A nanobody against a gammaproteobacterial DUF1330 protein

The starting design is a nanobody modelled against a DUF1330 domain-containing protein from a Gammaproteobacteria bacterium. All structures and effects on binding described here are computed, not measured. Residues are numbered sequentially along each chain, without an antibody numbering scheme.

Target: MSAYIICDVQVKDRDYLQQYLDLSVHTLKPYGGQFLAQAGDLEIIEGDWKPGVLVIAEFPSMGKARAWYESVEYSKALKVKPLALSRNMILVDGVHRHQPP

Starting nanobody: QVKLEESGGGSVQAGGSLRLSCAASGHISSILSMGWFRQVPGKEREGVARISTGGGITWYADSVRDRFTISQDNAKNTVYLQMNSLKLEDTAIYYCTLLYRPGENLWGFEEVWGQGTQVTVSS

The predicted pose of the binder on its target:
């Protein structure tokens, strides 16, 4: 069972971006998080959405994703974030494909 | 081609202490964090502790908080796990991990795992 953090990121400053990434990327794993896409090349197949940098992270549950976002560890990255980037960020529950009997 | 070498595992009685070490070697351009996971056979790996390379941002699993301490020696690219007040439930294979940026892509990160070291706690 999984949940997804999806971010459409607009970079403001590359030096602050590095600081933000250095503080943030390592904070997901303790909460079971892993990146599925991280600034990968994008192809617009159709429609008018023109994302900046797209990031997708997977967590074991909605609860784990929220715990990560609210964590003391991630909060230190959030102090740098406004200098580094702006974003639209959502958390979405995944399909329940592996429900135990 | 970054490699991790763990040491310090072994057997100890409950209530005892062990100190694990993990040294990173190879061409390491930028280390972001180092840490420890553990695995009991037949179960999933679980995080134990992690420390950021800037010094001072630490994370601990609730089950080890206040008993285990993670520390680092940045000059040697080495992380330590001091394990005090060990319990039977701490018996596991302990894996060192390292997260780093291998190249100039700010978004590119790689995680490296050690081969693991056994910690056995007996009554």
């Amino acid at each position: 069972m999984s949940a997804y953090i999806i971010c459409d990121v607009q970079v403001k400053d590359r030096d602050y971006l590095q600081q933000y990434l250095d503080l943030s990327v390592h904070t997901l794993k303790p909460y079971g998080g892993q990146f599925l896409a991280q600034a990968g090349d994008l192809e617009i197949i159709e429609g008018d959405w023109k994302p900046g940098v797209l990031v997708i992270a997977e967590f074991p549950s909605m609860g784990k994703a929220r715990a990560w976002y609210e964590s003391v560890e991630y909060s230190k990255a959030l102090k740098v974030k406004p200098l580094a980037l702006s974003r639209n960020m959502i958390l979405v529950d995944g399909v329940h494909r592996h429900q135990p009997p | 081609q970054v490699k991790l070498e763990e040491s310090g595992g072994g057997s100890v009685q409950a209530g005892g202490s062990l100190r694990l070490s993990c040294a990173a070697s190879g061409h390491i351009s930028s280390i972001l964090s180092m840490g420890w996971f553990r695995q009991v056979p037949g179960k999933e790996r679980e995080g134990v502790a992690r420390i950021s390379t800037g010094g001072g941002i630490t994370w601990y699993a609730d089950s080890v908080r206040d008993r285990f301490t993670i520390s680092q020696d940045n000059a040697k690219n080495t992380v330590y796990l001091q394990m005090n007040s060990l319990k039977l439930e701490d018996t596991a294979i302990y894996y060192c991990t390292l997260l780093y940026r291998p190249g100039e892509n700010l978004w590119g990160f790689e995680e490296v795992w050690g081969q693991g070291t056994q910690v056995t706690v007996s009554s």

The nanobody lies along a helical stretch of the target and reaches onto neighbouring strands. In its third binding loop, CDR3, L106 rests on target R14 and Q18, W107 lies among L17, L21, Q38, A39, V53 and V55, and L99 and F109 meet V25. Binder R101 and E111 form salt bridges with target D22 and K29, respectively. CDR1 touches target D22 and H26, while CDR2 reaches P30, E73 and K76. Each variant is made from, and compared with, the best design so far, called the working design.

The first variant is L32M/W59N. In CDR1, L32 touches target D22, and in CDR2, W59 lies against target P30 and E73. The predicted gain is large, and this becomes the working design. M32 extends to target L21 and V25, while N59 keeps E73 and hydrogen-bonds to K76. Binder S52 also gains hydrogen bonds to target H26 and the D22 backbone. A flexible hydrophobic chain and a small amide plausibly suit their respective surroundings, though their contributions cannot be separated.

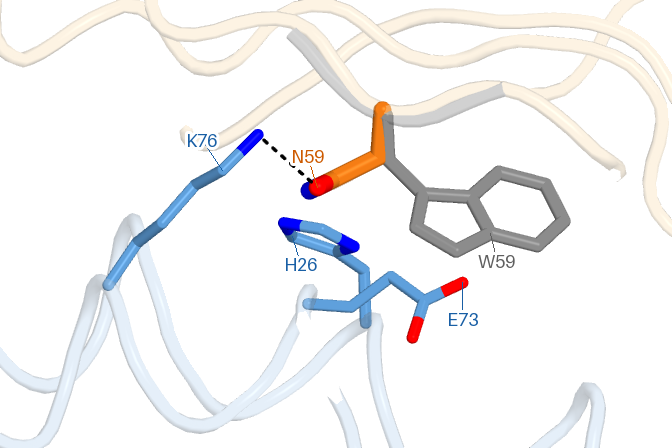
W59N near target H26, E73 and K76, with the old binder laid onto the new pose, the old side chain gray, the new one orange and target residues blue. In every panel, a dashed line is a polar contact in that particular model; a bond that most other predictions lack is treated as absent in the text.

S33T/L106M alters a CDR1 serine lying against target H26 and a CDR3 leucine that now touches R14, L17 and Q18. It is a poorer predicted binder. T33 keeps H26 and M106 adds L21, but framework F37 loses target K29. The contacts offer no clear explanation.

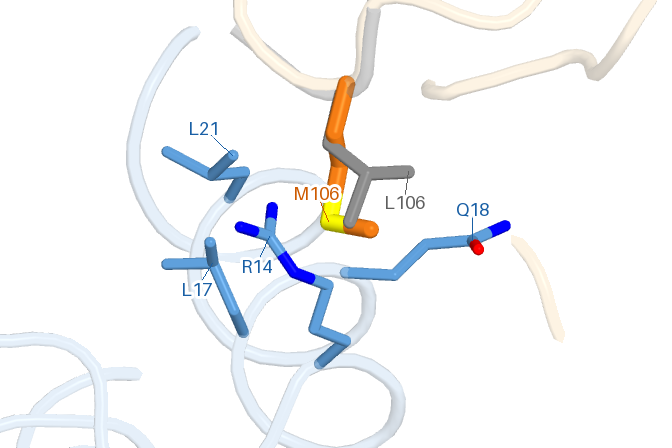
L106M beside target R14, L17, Q18 and L21.

L106Y/W107Q replaces that leucine and its neighbour, the tryptophan packed against target L17, L21, Q38, A39 and V53. Predicted affinity decreases sharply, and the variant cannot be placed reliably on the target. Glutamine is smaller and more polar than tryptophan and probably covers this largely hydrophobic patch poorly, although the tyrosine may contribute.

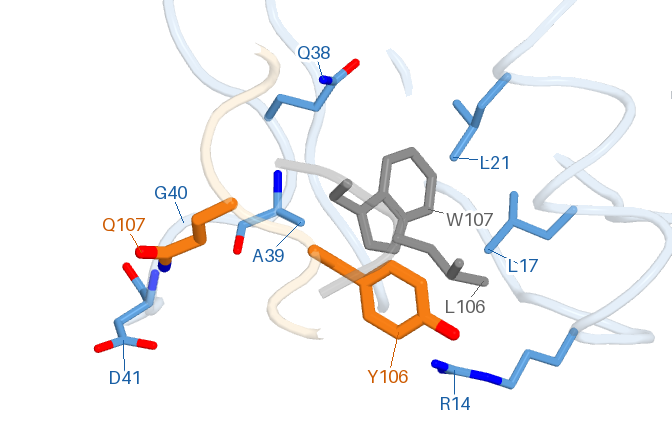
W107Q and L106Y laid onto the working design's pose, near target R14, L17, L21, Q38 and A39.

R101G/F109N changes two other CDR3 residues: R101 pairs with target D22, and F109 rests on V25 and F35. The modelled interface deteriorates severely, leaving no dependable pose. Glycine cannot form the salt bridge, and asparagine offers little nonpolar surface, so either replacement could be responsible.

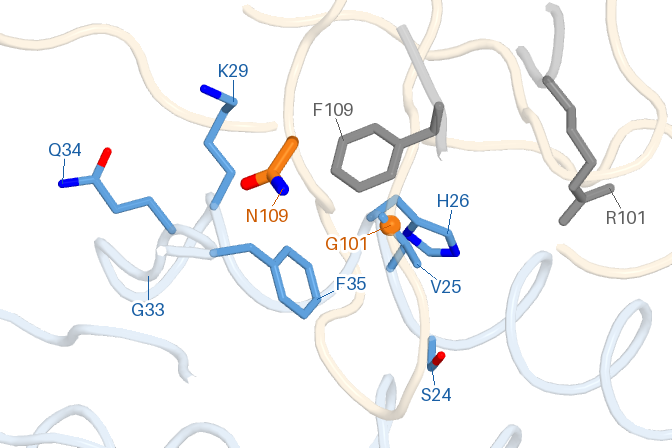
F109N and R101G laid onto the working design's pose, near target V25, H26, K29 and F35.

In S30L/S33T/N59K, the original S30 only grazes target Q18, S33 touches H26, and N59 meets E73 and K76. The result is a large predicted loss, with the binding position uncertain. Threonine 33 was compatible with a defined pose earlier, which directs suspicion toward the other two replacements. A lysine at 59 might be repelled by target K76.

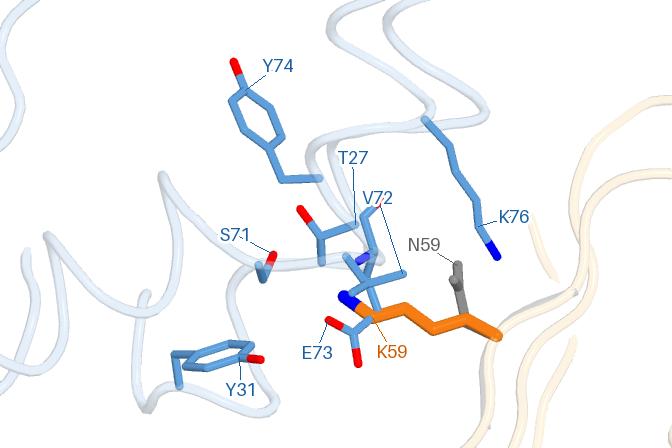
N59K laid onto the working design's pose, near target V72, E73, Y74 and K76.

R50H/S52L/L106Y involves two CDR2 residues, R50 against target H26 and S52 bonded to H26 and the D22 backbone, along with the leucine on R14, L17 and Q18. This is a much poorer predicted binder, without a settled pose. Leucine at 52 may crowd the helix, but tyrosine 106 is also shared with an earlier large loss.

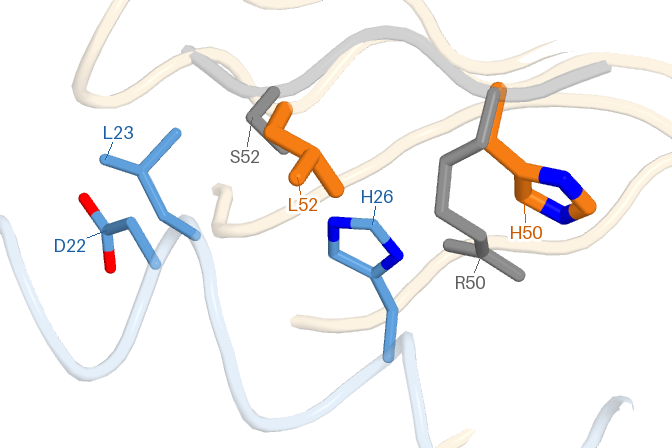
S52L and R50H laid onto the working design's pose, near target D22, L23 and H26.

T58E/L106E puts acids in place of CDR2 T58, whose backbone hydrogen-bonds to target K76, and L106, which covers R14, L17 and Q18. Predicted affinity decreases steeply, and no trustworthy complex emerges. Basic target residues lie near both sites, but a charge at 106 may be a poor substitute for packing against L17 and the carbon stems of its neighbours.

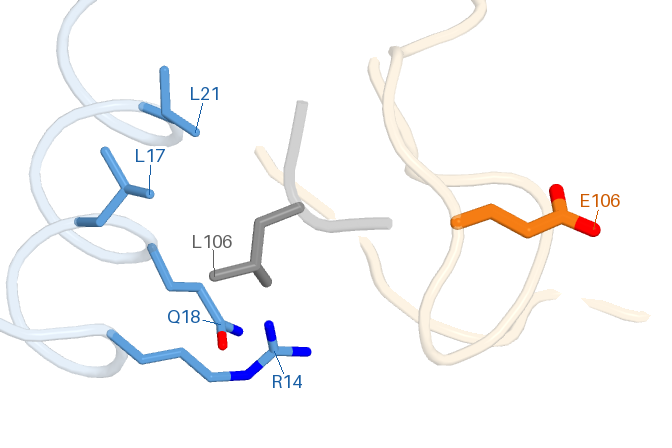
L106E laid onto the working design's pose, near target R14, L17, Q18 and L21.

N59A/F109Y changes the asparagine bonded to target K76 and the phenylalanine on V25 and F35. The modelled interface deteriorates. Y109 keeps both partners, whereas A59 loses the hydrogen bond and scarcely reaches E73, and binder F37 loses target K29. The missing amide is a plausible cause, though the added hydroxyl may also cost something.

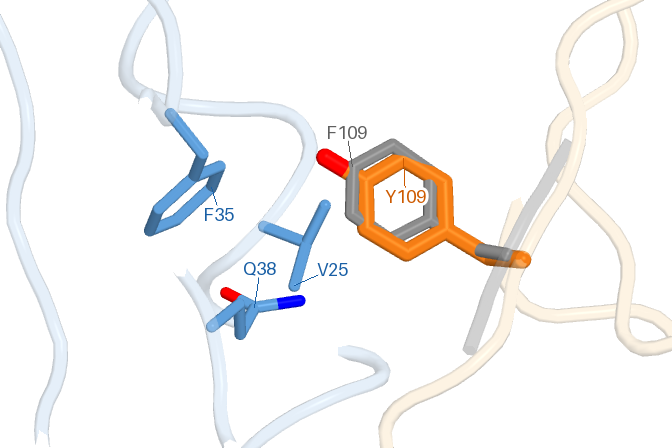
F109Y beside target V25, F35 and Q38.

R50D/S52A returns to the two CDR2 residues at target H26, of which the serine also bonds to the D22 backbone. Predicted affinity increases, and both replacements enter the working design. D50 hydrogen-bonds to H26, A52 exchanges the serine's bonds for packing on L23, and binder F37 gains target P30. A short carboxylate may be a better partner for the histidine than a long, positive arginine.

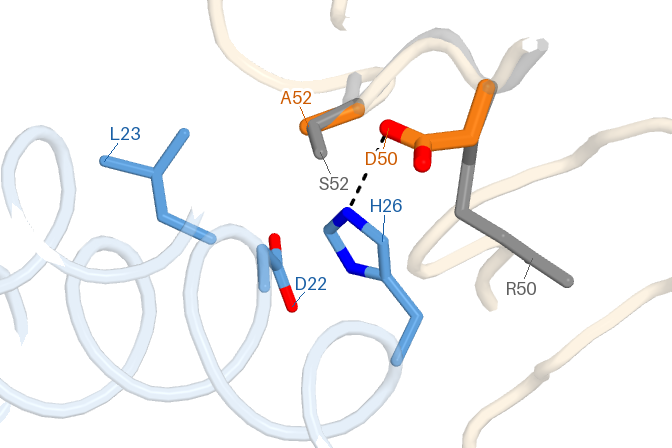
S52A and R50D beside target D22, L23 and H26.

D50R/W107F restores arginine in place of the aspartate bonded to target H26 and shrinks the ring lying among L17, L21, Q38, A39 and V53. The outcome is a predicted loss. R50 touches H26 without a hydrogen bond, while F107 retains the tryptophan's contacts and adds V11. This fits a preference for aspartate at 50, although a smaller ring could also fill its site less well.

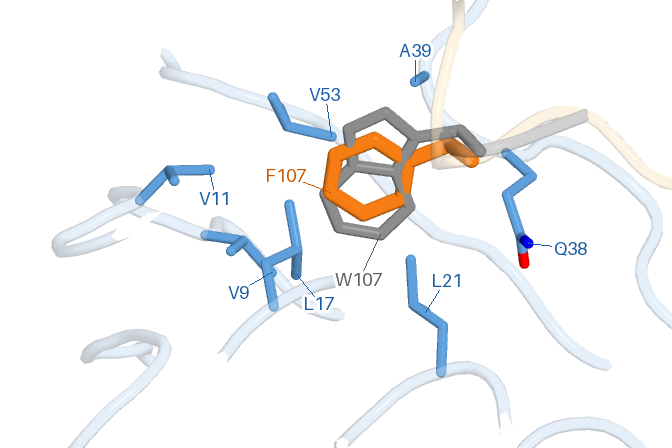
W107F among target V9, V11, L17, L21, Q38, A39 and V53.

S33A/A52S/G56N alters S33 on target H26, A52 on L23, and G56, a CDR2 residue with no consistent target contact. Predicted affinity is essentially unchanged, and the working design is retained. A33 still touches H26, S52 only brushes the helix, and N56 finds no steady partner. Binder E104 loses a backbone hydrogen bond to target R14. Small side chains appear acceptable at 33 and 52.

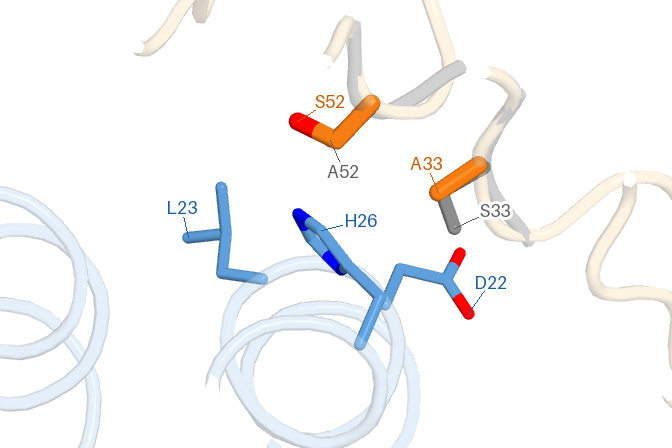
A52S and S33A beside target D22, L23 and H26.

A52S/L99F/E104P combines a change to the alanine on target L23 with two in CDR3, where L99 rests on V25 and H26 and the E104 backbone bonds to R14. The modelled interface improves, and all three are carried forward. S52 bonds to the D22 backbone again, and F99 and P104 keep their predecessors' contacts. Binder S33 gains a hydrogen bond to target H26, and the F109 backbone gains one to Q38. W107 trades packing on Q38 for V55, and E111 loses packing on K29 but retains its salt bridge. The ring may cover the helix more fully and proline may steady the loop, but neither effect is isolated.

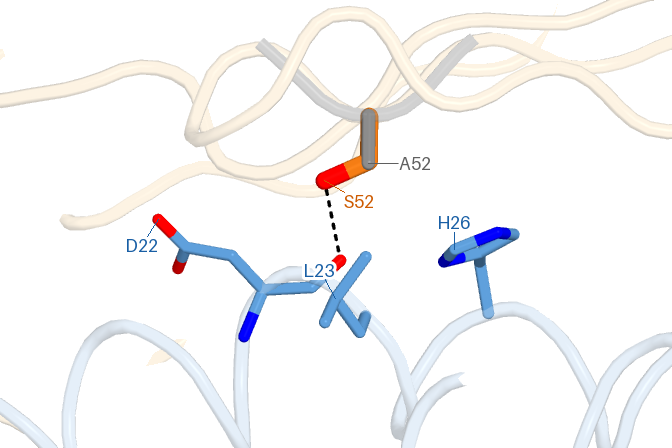
A52S beside target D22, L23 and H26.

S52T/T58Q/L106I replaces the serine bonded to the target D22 backbone, the threonine whose backbone meets K76, and the leucine on R14, L17 and Q18. A large predicted loss follows, with no reliable pose. Threonine and isoleucine both branch close to the backbone, which could make these apparently mild replacements awkward against a helix.

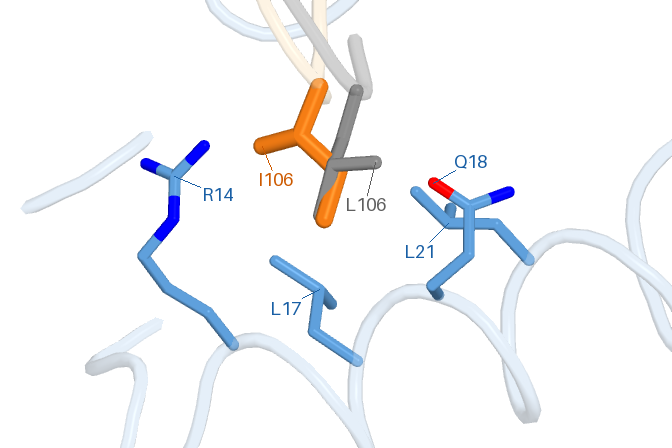
L106I near target R14, L17, Q18 and L21.

S33Y/L106D changes the serine now hydrogen-bonded to target H26, together with the leucine against R14, L17 and Q18. It is a far poorer predicted binder, and its placement is unresolved. Tyrosine may be too large for the space beside H26, while aspartate removes hydrophobic cover from L17.

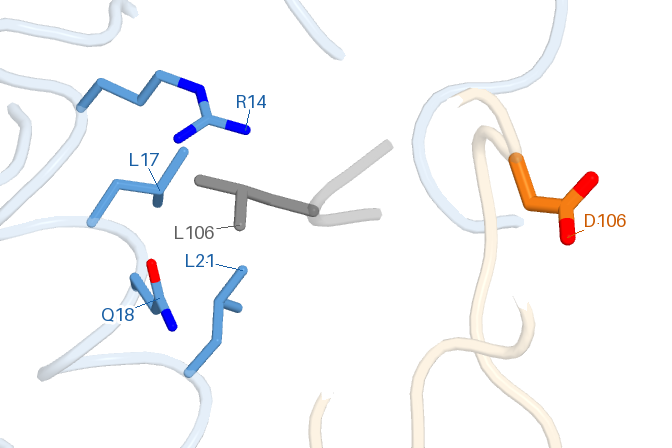
L106D laid onto the working design's pose, near target R14, L17, Q18 and L21.

F99L/L106I reverts the phenylalanine on target V25 and H26 and swaps the leucine on R14, L17 and Q18 for its isomer. The modelled interface deteriorates greatly, and the pose becomes uncertain. Because leucine 99 served in earlier working designs, isoleucine 106 is the likelier cause. Shape seems to matter here as well as hydrophobicity.

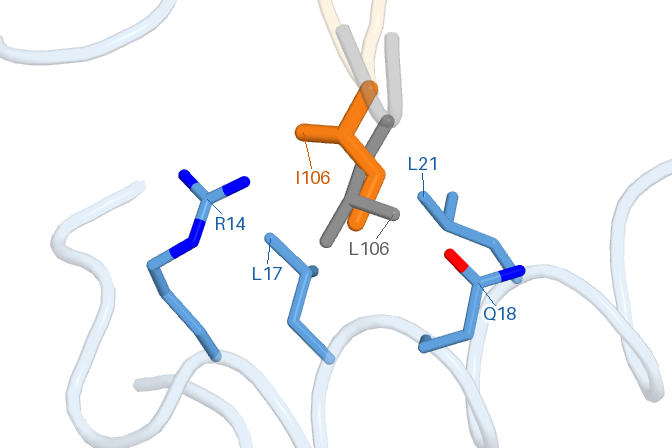
L106I beside target R14, L17, Q18 and L21.

D50R/R101D exchanges the charges of the aspartate bonded to target H26 and the arginine paired with D22. Predicted affinity decreases markedly, and no convincing pose remains. Earlier designs held a pose with arginine 50, so the size of the loss points toward D101, which would set one acid against another.

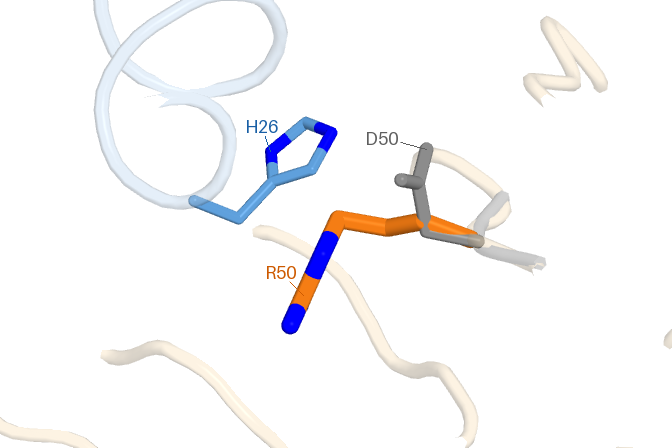
D50R laid onto the working design's pose, near target H26.

S33P/N59F replaces two hydrogen-bonding residues, the serine at target H26 and the asparagine beside E73 and K76. The predicted loss is severe, and the complex is poorly defined. Neither new side chain can supply those bonds, and proline may distort the backbone. Bulk at 59 is an incomplete explanation, since the starting design accommodated tryptophan.

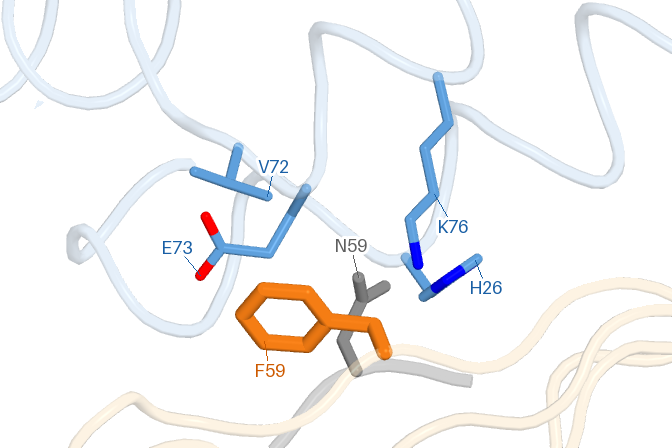
N59F near target H26, V72, E73 and K76.

S33K/D50N/F99T changes three residues surrounding target H26: S33 and D50 hydrogen-bond to it, and F99 covers it and V25. The variant is a much poorer predicted binder, lacking a credible pose. It introduces a long cation, removes a negative charge and reduces hydrophobic cover, any of which could disturb the fit around the histidine.

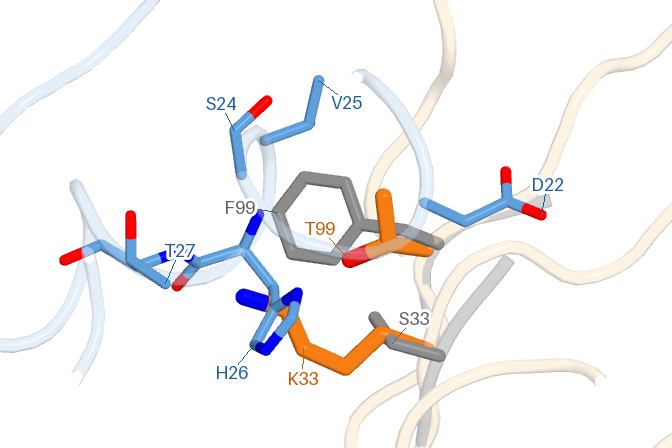
S33K and F99T laid onto the working design's pose, near target D22, V25 and H26.

R101Q/L106W replaces the arginine paired with target D22 and the leucine on R14, L17 and Q18. Predicted affinity decreases, though the pose remains defined. Q101 hydrogen-bonds to Q18 in place of the salt bridge, and W106 touches only R14 and L17. The bonds from binder S52 to the D22 backbone and from the P104 backbone to R14 also disappear. A large ring can evidently be modelled at 106, but the new polar contact seems not to repay what is lost.

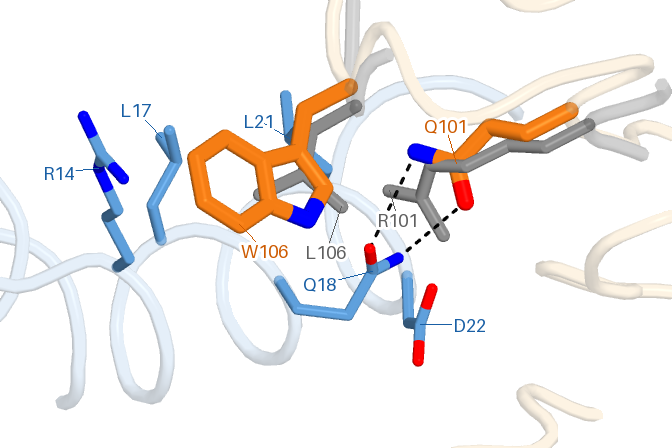
L106W and R101Q beside target R14, L17, Q18, L21 and D22.

The best design overall is the one produced by A52S/L99F/E104P. It differs from the start by L32M/R50D/W59N/L99F/E104P, with position 52 back at serine. It is a far better predicted binder than the starting nanobody, and its interface is modelled with confidence.

Final nanobody: QVKLEESGGGSVQAGGSLRLSCAASGHISSIMSMGWFRQVPGKEREGVADISTGGGITNYADSVRDRFTISQDNAKNTVYLQMNSLKLEDTAIYYCTLFYRPGPNLWGFEEVWGQGTQVTVSS

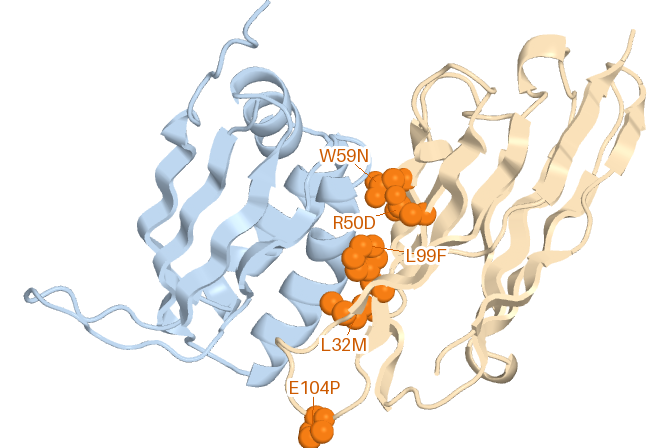
The whole final complex, with the target pale blue, the binder pale orange and side chains that differ from the start as orange spheres.

For this target, the predictions favor a hydrophobic CDR3 spread across the helix and adjoining strands. They favor leucine at binder position 106 against target R14, L17 and Q18, tryptophan at 107 among L17, L21, A39, V53 and V55, and phenylalanines at 99 and 109 around V25. Binder M32 extends this cover over target L21 and V25, and proline at 104 preserves a backbone bond to R14.

Around that core, the predictions favor short polar partners and complementary charges: binder S33 and D50 at target H26, serine or alanine at 52 beside D22 and L23, N59 at K76, and R101 opposite D22. The salt bridge from binder E111 to target K29 is present at both start and finish, but its importance is untested.

The changes to avoid, on these predictions, are bulky residues at 33 or 52, small polar residues in place of the CDR3 rings, loss or reversal of the charge at 101, and replacement of L106, even by isoleucine. Every variant carries several replacements, so these preferences are inferences from combinations and remain uncertain for any single position.